An antibody directed at this site on the molybdopterin synthase sulfur carrier subunit from Bacillaceae faces a mixed surface, with aromatic and aliphatic side chains lying beside an acidic loop. It has to cover the nonpolar groups without stranding the carboxylates away from water or a polar partner. The structures described here are predicted, and every judgment of binding is computed from them rather than measured.

The target sequence is: MIKILYFASMRDLTGKAEENIERMEWSVRELLQWAEETYPNFEKHSVLVAINEEYVTEDEKIRDGDVVVFIPPVSGG

The starting antibody Fv is: VH: EVQLVESGGGLVQPGGSLRLSCAASGFTDDISFDHWVRQSPGKGLEWVARIFTYGGRTRYADSVKGRFTISADTSKNTAYLQMNSLRAEDTAIYYCSRSDLDYEPWAQYWGQGTLVTVSS VL: DIQMTQSPILLSASVGDRVTITCRASQDIMDLLAWYQQRTNGSPRLLIYSASNLQSGVPSRFSGSRSGTDFTLTISSLQPEDEADYYCQQYMSAPWTFGAGTKVEIK

The predicted pose of the binder on its target:
């Protein structure tokens, strides 16, 4: 099971603080595609991903028990 | 309003122990990245340890692994650094730092620092 | 480990000069770089996050930019109060390493 945490604008966009996904393994690319298909206004190309508090690229694998965060685009200011 | 205050520094013999505290006030969220960063004349700024208070996951610099332990008490808004088996090269000013609410692990706020001197 | 190579080590300039400090990352870190200022006897102060975003309360003469793995802090018109040490830090992955620092002196 993969846990996703939602902060800042991601919490507003999803309406959730966290979510569990019944998957043993996923790539970051697959997770981003799922999020874009699941949530209106999610733009996968403008979001960074962290696994267990470290930023990763789209090719990284997400494993059972990992905690994933979407980091929204930084607005000026 | 927002404030970080370090305490617990002092003079200690090699092989000794100290416990540093970082008391935080003025923050509105219990979830944070809390860091310890040290500064010595020969090495500049060196990241030491981080805790993510959601779940309590910790990370350490290789130079301190097995000797230092970071922890947090979110009910007191305080982070700690337990330093054991201290060495001369651990002599430094120790800063705590914290990012406000956002999931960006940069050090937005810094305390004033507490001096640790490890000397015979 | 990601190494941050900061240059120059020492920079001497006059008030009003344009000052440029660089950091090079040993691998791709995206925009995940911060710049800090530390005045004599002071604590570090965040200037720039995400490579180019100015922290609230920092004067607009400070700016940051990125070209690949090369990062630049620019002070468009050096002021007396800008005499300080400057550090970059990558925050993509542990260990979250700092550059060695640049001392900026006023001539």

HC and LC denote the antibody's heavy and light chains, each numbered sequentially. Every variant is built from the running best and compared with it.

## HC Arg57 to His

HC Arg57, in CDR-H2, packs against target Asn52 and Glu53, hydrogen bonding to the former and forming a salt bridge with the latter. With His in its place, the antibody is predicted to bind more weakly than the running best. The variant has no reliable modelled pose, so its contacts cannot explain the loss.

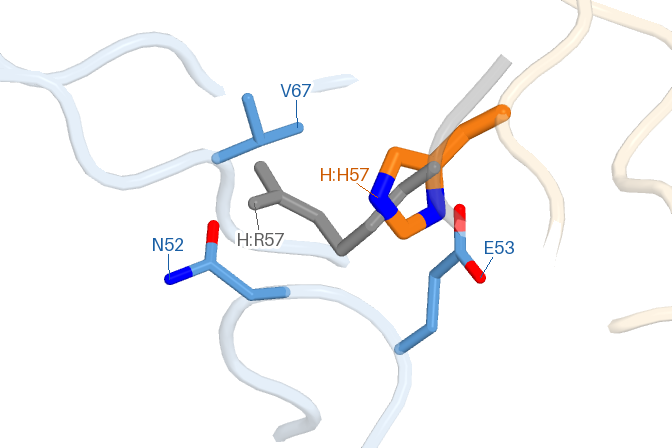
HC Arg57 to His beside target Asn52, Glu53 and Val67, with the old side chain gray, the new one orange and the target's residues blue. The close-ups each come from a single predicted structure, whose polar contacts are dashed; the text goes by what most predictions agree on, which may be fewer bonds.

## LC Ser93 to Lys

LC Ser93, in CDR-L3, only grazes target Glu54. The Lys variant is predicted to be about as tight a binder as the running best, and is not retained. Lys packs against Glu54 without forming a salt bridge, and that contact alone appears to add little.

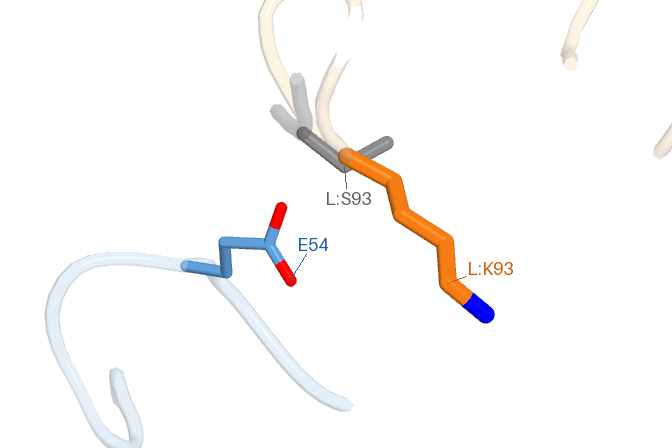
LC Ser93 to Lys beside target Glu54.

## LC Leu32 to Val

LC Leu32, in CDR-L1, rests against target Tyr55. The prediction places Val above the running best, and the mutation is carried forward. Val still contacts Tyr55, while LC Met30 now reaches target Val56 and Thr57, and HC Asp102 reaches target Ala8. The shorter side chain may let the neighbouring loops settle closer.

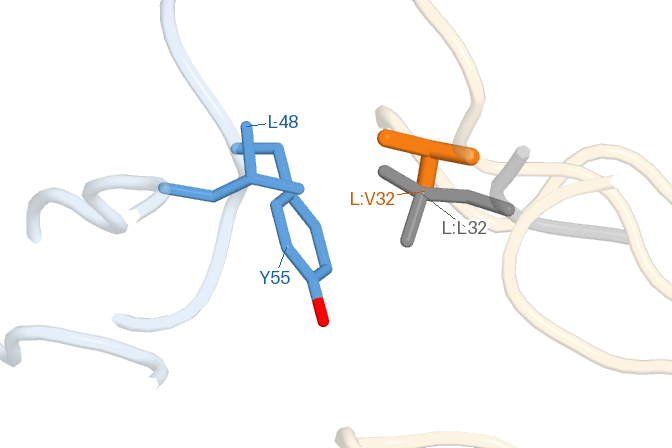
LC Leu32 to Val beside target Leu48 and Tyr55.

## HC Glu104 to Asn and LC Ser93 to Asp

In the running best, HC Glu104 makes no persistent target contact, and LC Ser93 lightly touches target Glu54. The variant with Asn and Asp at these respective positions is predicted to be the weaker binder. Asn also finds no steady partner, while Asp brings negative charge close to Glu54. Packing is lost between HC Arg57 and target Glu53, and between LC Met92 and target Tyr55. Repulsion is a plausible cause, although neither mutation is isolated.

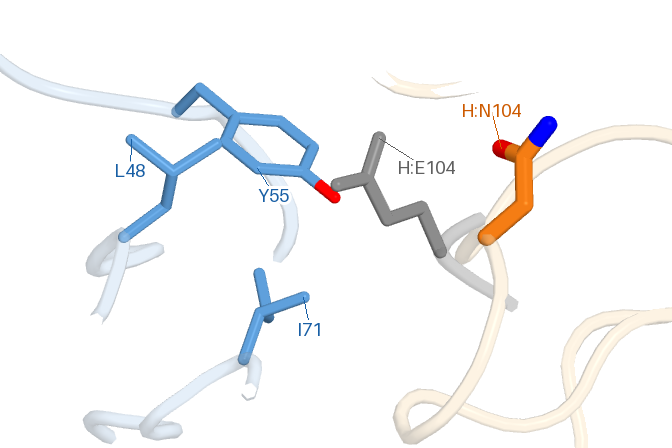
HC Glu104 to Asn beside target Leu48, Tyr55 and Ile71.

## HC Arg57 to Thr and LC Ser93 to Lys

HC Arg57 engages target Asn52 and Glu53, while LC Ser93 sits at the margin of target Glu54. When Thr and Lys respectively replace them, predicted binding improves, and both are carried forward. Thr hydrogen bonds to Glu53 and Lys packs on Glu54. HC Tyr54 also gains contact with target Phe7, and HC Asp102 hydrogen bonds to the backbone of target Ala8.

Since Lys alone made little difference earlier, Thr may be the main contributor, but it is not tested alone and the pair could cooperate. A salt bridge from HC position 57 is evidently dispensable here, so its absence is unlikely to be the whole explanation for the His result.

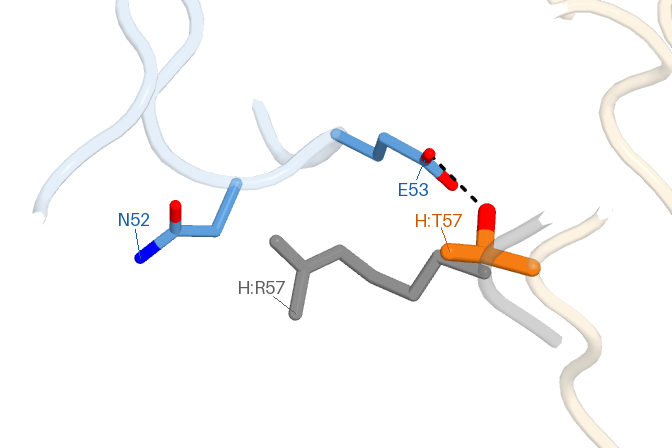
HC Arg57 to Thr beside target Asn52 and Glu53.

## HC Phe52 to Arg and LC Tyr49 to Ile

HC Phe52 packs on target Phe7 and Glu53, and the framework residue LC Tyr49 on target Val74. With Arg and Ile in their respective places, the antibody is predicted to bind far more weakly. Ile keeps the Val74 contact, but Arg merely brushes target Leu5, Phe7 and Glu53. HC Tyr54 loses Leu5 and Phe7, and HC Arg50 loses a hydrogen bond to the Glu53 backbone. A charged group probably covers this largely nonpolar patch poorly, though Ile may share responsibility.

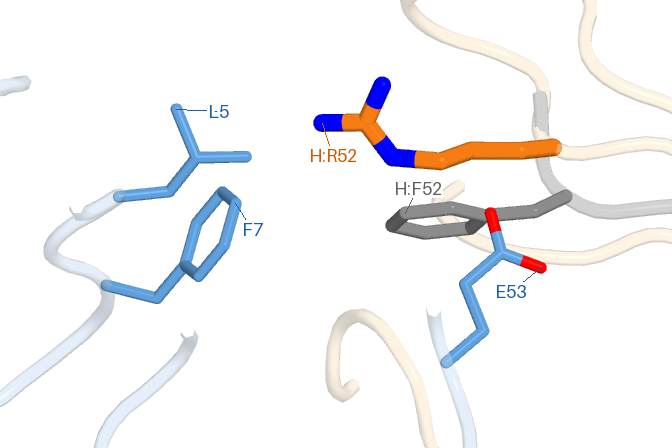
HC Phe52 to Arg beside target Leu5, Phe7 and Glu53.

## HC Tyr54 to Leu

HC Tyr54 lies across target Leu5 and Phe7. The Leu variant is predicted to be a looser binder than the running best. Leu retains only Phe7, and LC Lys93 loses its packing on target Glu54. Spanning this patch seems to require the reach of the aromatic ring as well as nonpolar character.

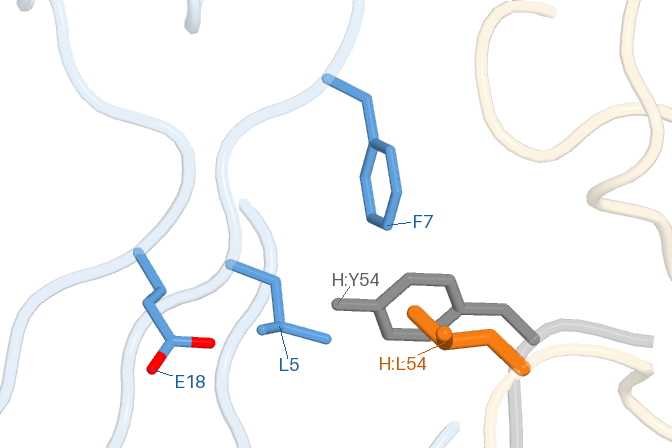
HC Tyr54 to Leu beside target Leu5, Phe7 and Glu18.

## HC Tyr103 to Glu

HC Tyr103, in CDR-H3, packs into a hydrophobic patch formed by target Phe7, Ala50, Val69 and Ile71. The prediction places Glu far below the running best. Glu holds no steady contact, and the interface rearranges: HC Asp102 gains a salt bridge to target Arg11, but HC Tyr54 leaves target Phe7 and HC Pro105 leaves target Tyr55. The likely cause is that a carboxylate is costly to bury and cannot replace the ring's packing.

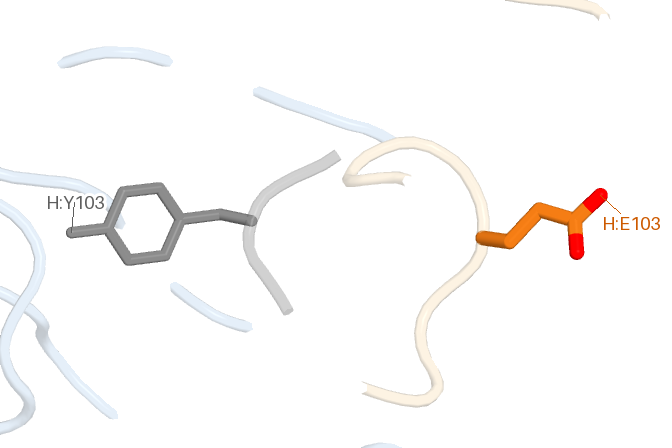
HC Tyr103 to Glu, with the old binder laid onto the new pose and no target residue near enough to draw.

## HC Tyr103 to Asn and LC Ser50 to His

HC Tyr103 occupies the same hydrophobic patch, and LC Ser50 just touches target Val74. The variant carrying Asn and His respectively is predicted to be much the weaker binder. His packs on target Leu48, but Asn abandons the patch and only grazes Val74, and HC Asp102 loses its hydrogen bond to target Ala8. The effect of His is not separable, but the result suggests that a small polar side chain suits the patch poorly even when uncharged.

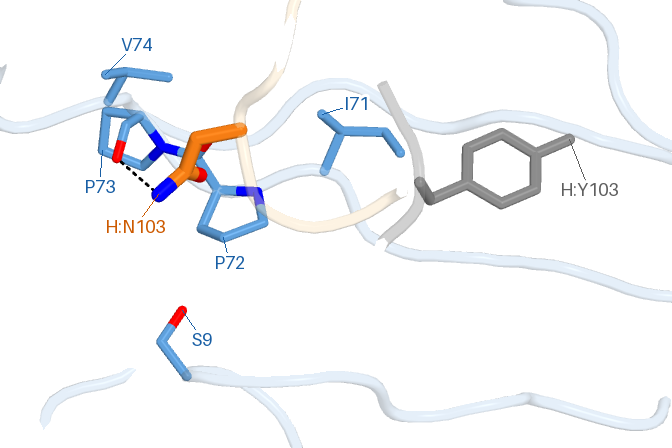
HC Tyr103 to Asn beside target Ser9, Ile71, Pro72, Pro73 and Val74, with the old binder laid onto the new pose.

## HC Tyr103 to Asp and LC Met30 to Ile

HC Tyr103 covers target Phe7, Ala50, Val69 and Ile71, while LC Met30 packs on target Val56 and Thr57. When Asp and Ile respectively are introduced, predicted binding is greatly weakened. The pose is too uncertain to assign new contacts. The outcome resembles that of Glu at HC position 103, although a cost from Ile cannot be excluded.

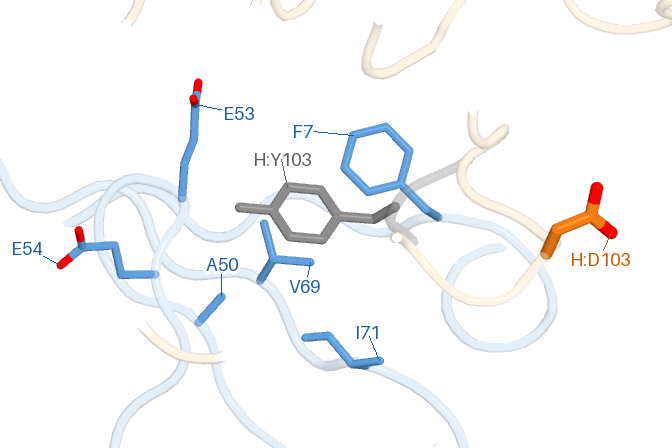
HC Tyr103 to Asp beside target Phe7, Ala50, Glu53, Glu54, Val69 and Ile71, with the variant laid onto the earlier design's pose.

## LC Ala94 to Phe

LC Ala94 hydrogen bonds through its backbone to target Glu54. With Phe here, the antibody is predicted to bind more weakly. Phe preserves that bond and adds packing on target Glu53 and Glu54, and some contacts form elsewhere. However, HC Arg50 loses its hydrogen bond to the Glu53 backbone, HC Arg59 its packing on Glu54, and HC Tyr54 its contact with target Phe7. The ring may crowd the arginines around the acidic loop.

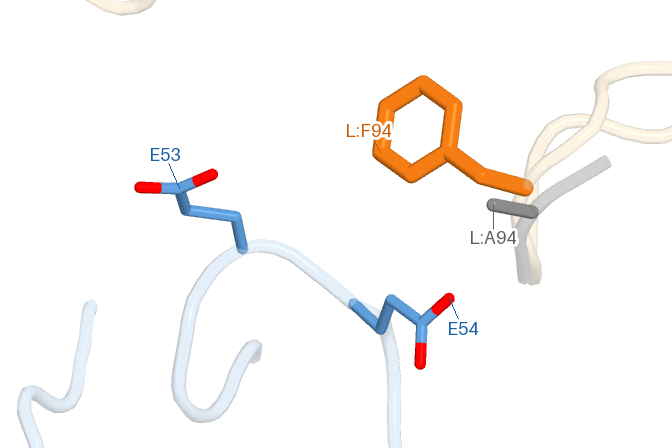
LC Ala94 to Phe beside target Glu53 and Glu54.

## HC Pro105 to Met

HC Pro105, in CDR-H3, packs against target Tyr55. The Met variant is predicted to be a tighter binder and becomes the running best. Met keeps Tyr55 and also reaches target Glu53. Its long, flexible side chain probably fills space along the loop without displacing neighbouring contacts.

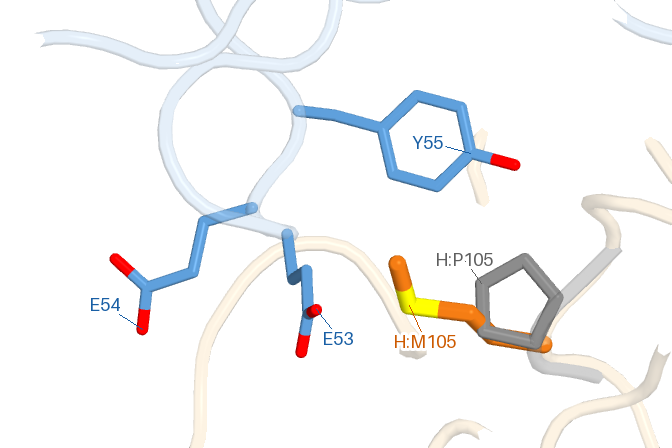
HC Pro105 to Met beside target Glu53, Glu54 and Tyr55.

## HC Phe33 to Gln

HC Phe33, in CDR-H1, packs on target Glu53. The prediction places Gln below the running best. Although its amide could hydrogen bond to a carboxylate, Gln makes no lasting contact. The flat ring appears to support Glu53 better than a flexible polar side chain does.

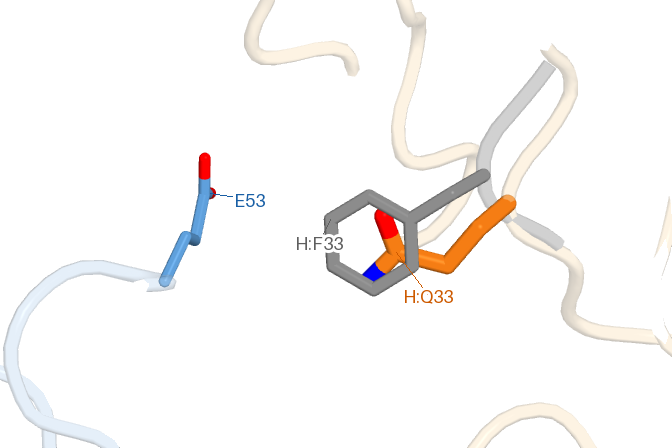
HC Phe33 to Gln beside target Glu53.

## HC Arg50 to Lys and HC Tyr103 to Val

HC Arg50 forms a salt bridge with target Glu53, and HC Tyr103 fills the patch beside target Phe7. The variant with Lys and Val respectively is predicted to be by far the weaker binder. Lys maintains the salt bridge, packs on Glu53 and hydrogen bonds to its backbone, whereas Val has no steady contact. HC Leu101 moves onto Phe7, but HC Tyr54 leaves it, and HC Asp102 loses its bond to target Ala8. Although the mutations are not separated, the contacts suggest that Val, while nonpolar, is too short to replace Tyr.

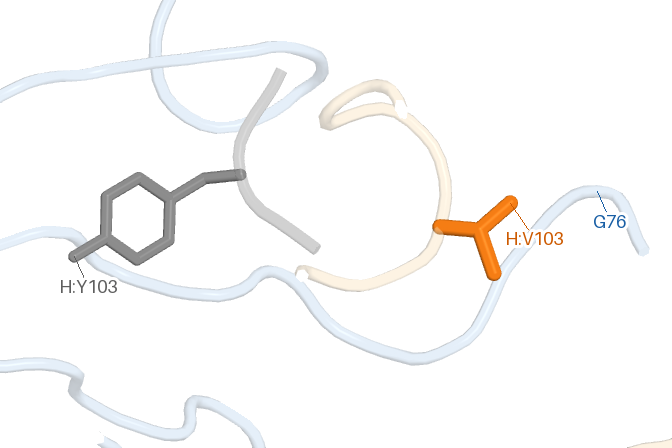
HC Tyr103 to Val beside target Gly76, with the old binder laid onto the new pose.

## HC Asp29 to Ser and HC Phe33 to Gln

HC Asp29 has no regular contact with the target, while HC Phe33 lies against target Glu53. When Ser and Gln respectively are introduced, predicted binding is weakened. Neither new residue engages the target steadily, and the loss agrees with that seen for Gln alone.

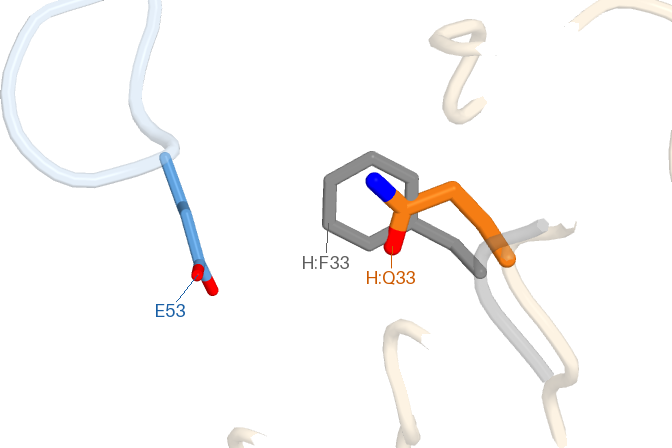
HC Phe33 to Gln beside target Glu53.

## HC Asp29 to Ser

HC Asp29, which lacks a steady target partner, is here mutated by itself. The Ser variant is predicted to bind about as strongly as the running best, and is not retained. Ser likewise makes no lasting contact, which points to Gln as the source of the preceding loss.

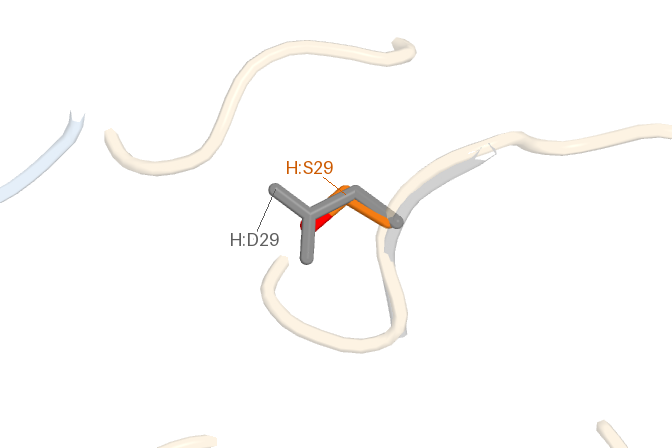
HC Asp29 to Ser, with no target residue near enough to draw.

## The resulting design and its interface

The best design overall combines LC Leu32 to Val, HC Arg57 to Thr, LC Ser93 to Lys and HC Pro105 to Met. It is predicted to bind far more strongly than the starting antibody, with a confidently modelled interface.

Its sequence is: VH: EVQLVESGGGLVQPGGSLRLSCAASGFTDDISFDHWVRQSPGKGLEWVARIFTYGGTTRYADSVKGRFTISADTSKNTAYLQMNSLRAEDTAIYYCSRSDLDYEMWAQYWGQGTLVTVSS VL: DIQMTQSPILLSASVGDRVTITCRASQDIMDVLAWYQQRTNGSPRLLIYSASNLQSGVPSRFSGSRSGTDFTLTISSLQPEDEADYYCQQYMKAPWTFGAGTKVEIK

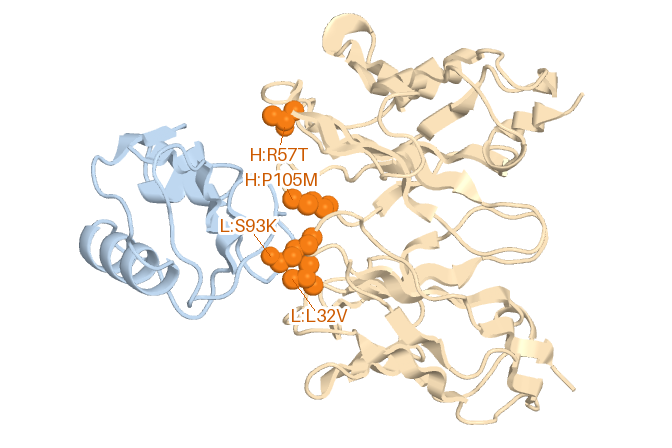
The final complex, with the target pale blue, the binder pale orange and the side chains that differ from the start as orange spheres.

The predictions favor aromatic cover of the target's hydrophobic face. HC Tyr103 occupies the patch of target Phe7, Ala50, Val69 and Ile71, and every variant replacing it fares far worse. HC Phe52 and HC Tyr54 extend this cover over target Phe7 and Leu5.

Around target Glu53 and Glu54, the favored arrangement combines salt bridges from HC Arg50 and HC Arg59, a hydrogen bond from HC Thr57, and packing from HC Phe33 and LC Lys93. Target Tyr55 suits nonpolar neighbours of appropriate length, a compact LC Val32 and a longer HC Met105, alongside a backbone hydrogen bond from LC Met92.

The predictions disfavor smaller or charged replacements for the aromatic residues, His at HC position 57, a bulky ring at LC position 94 and, less certainly, an acidic side chain facing target Glu54.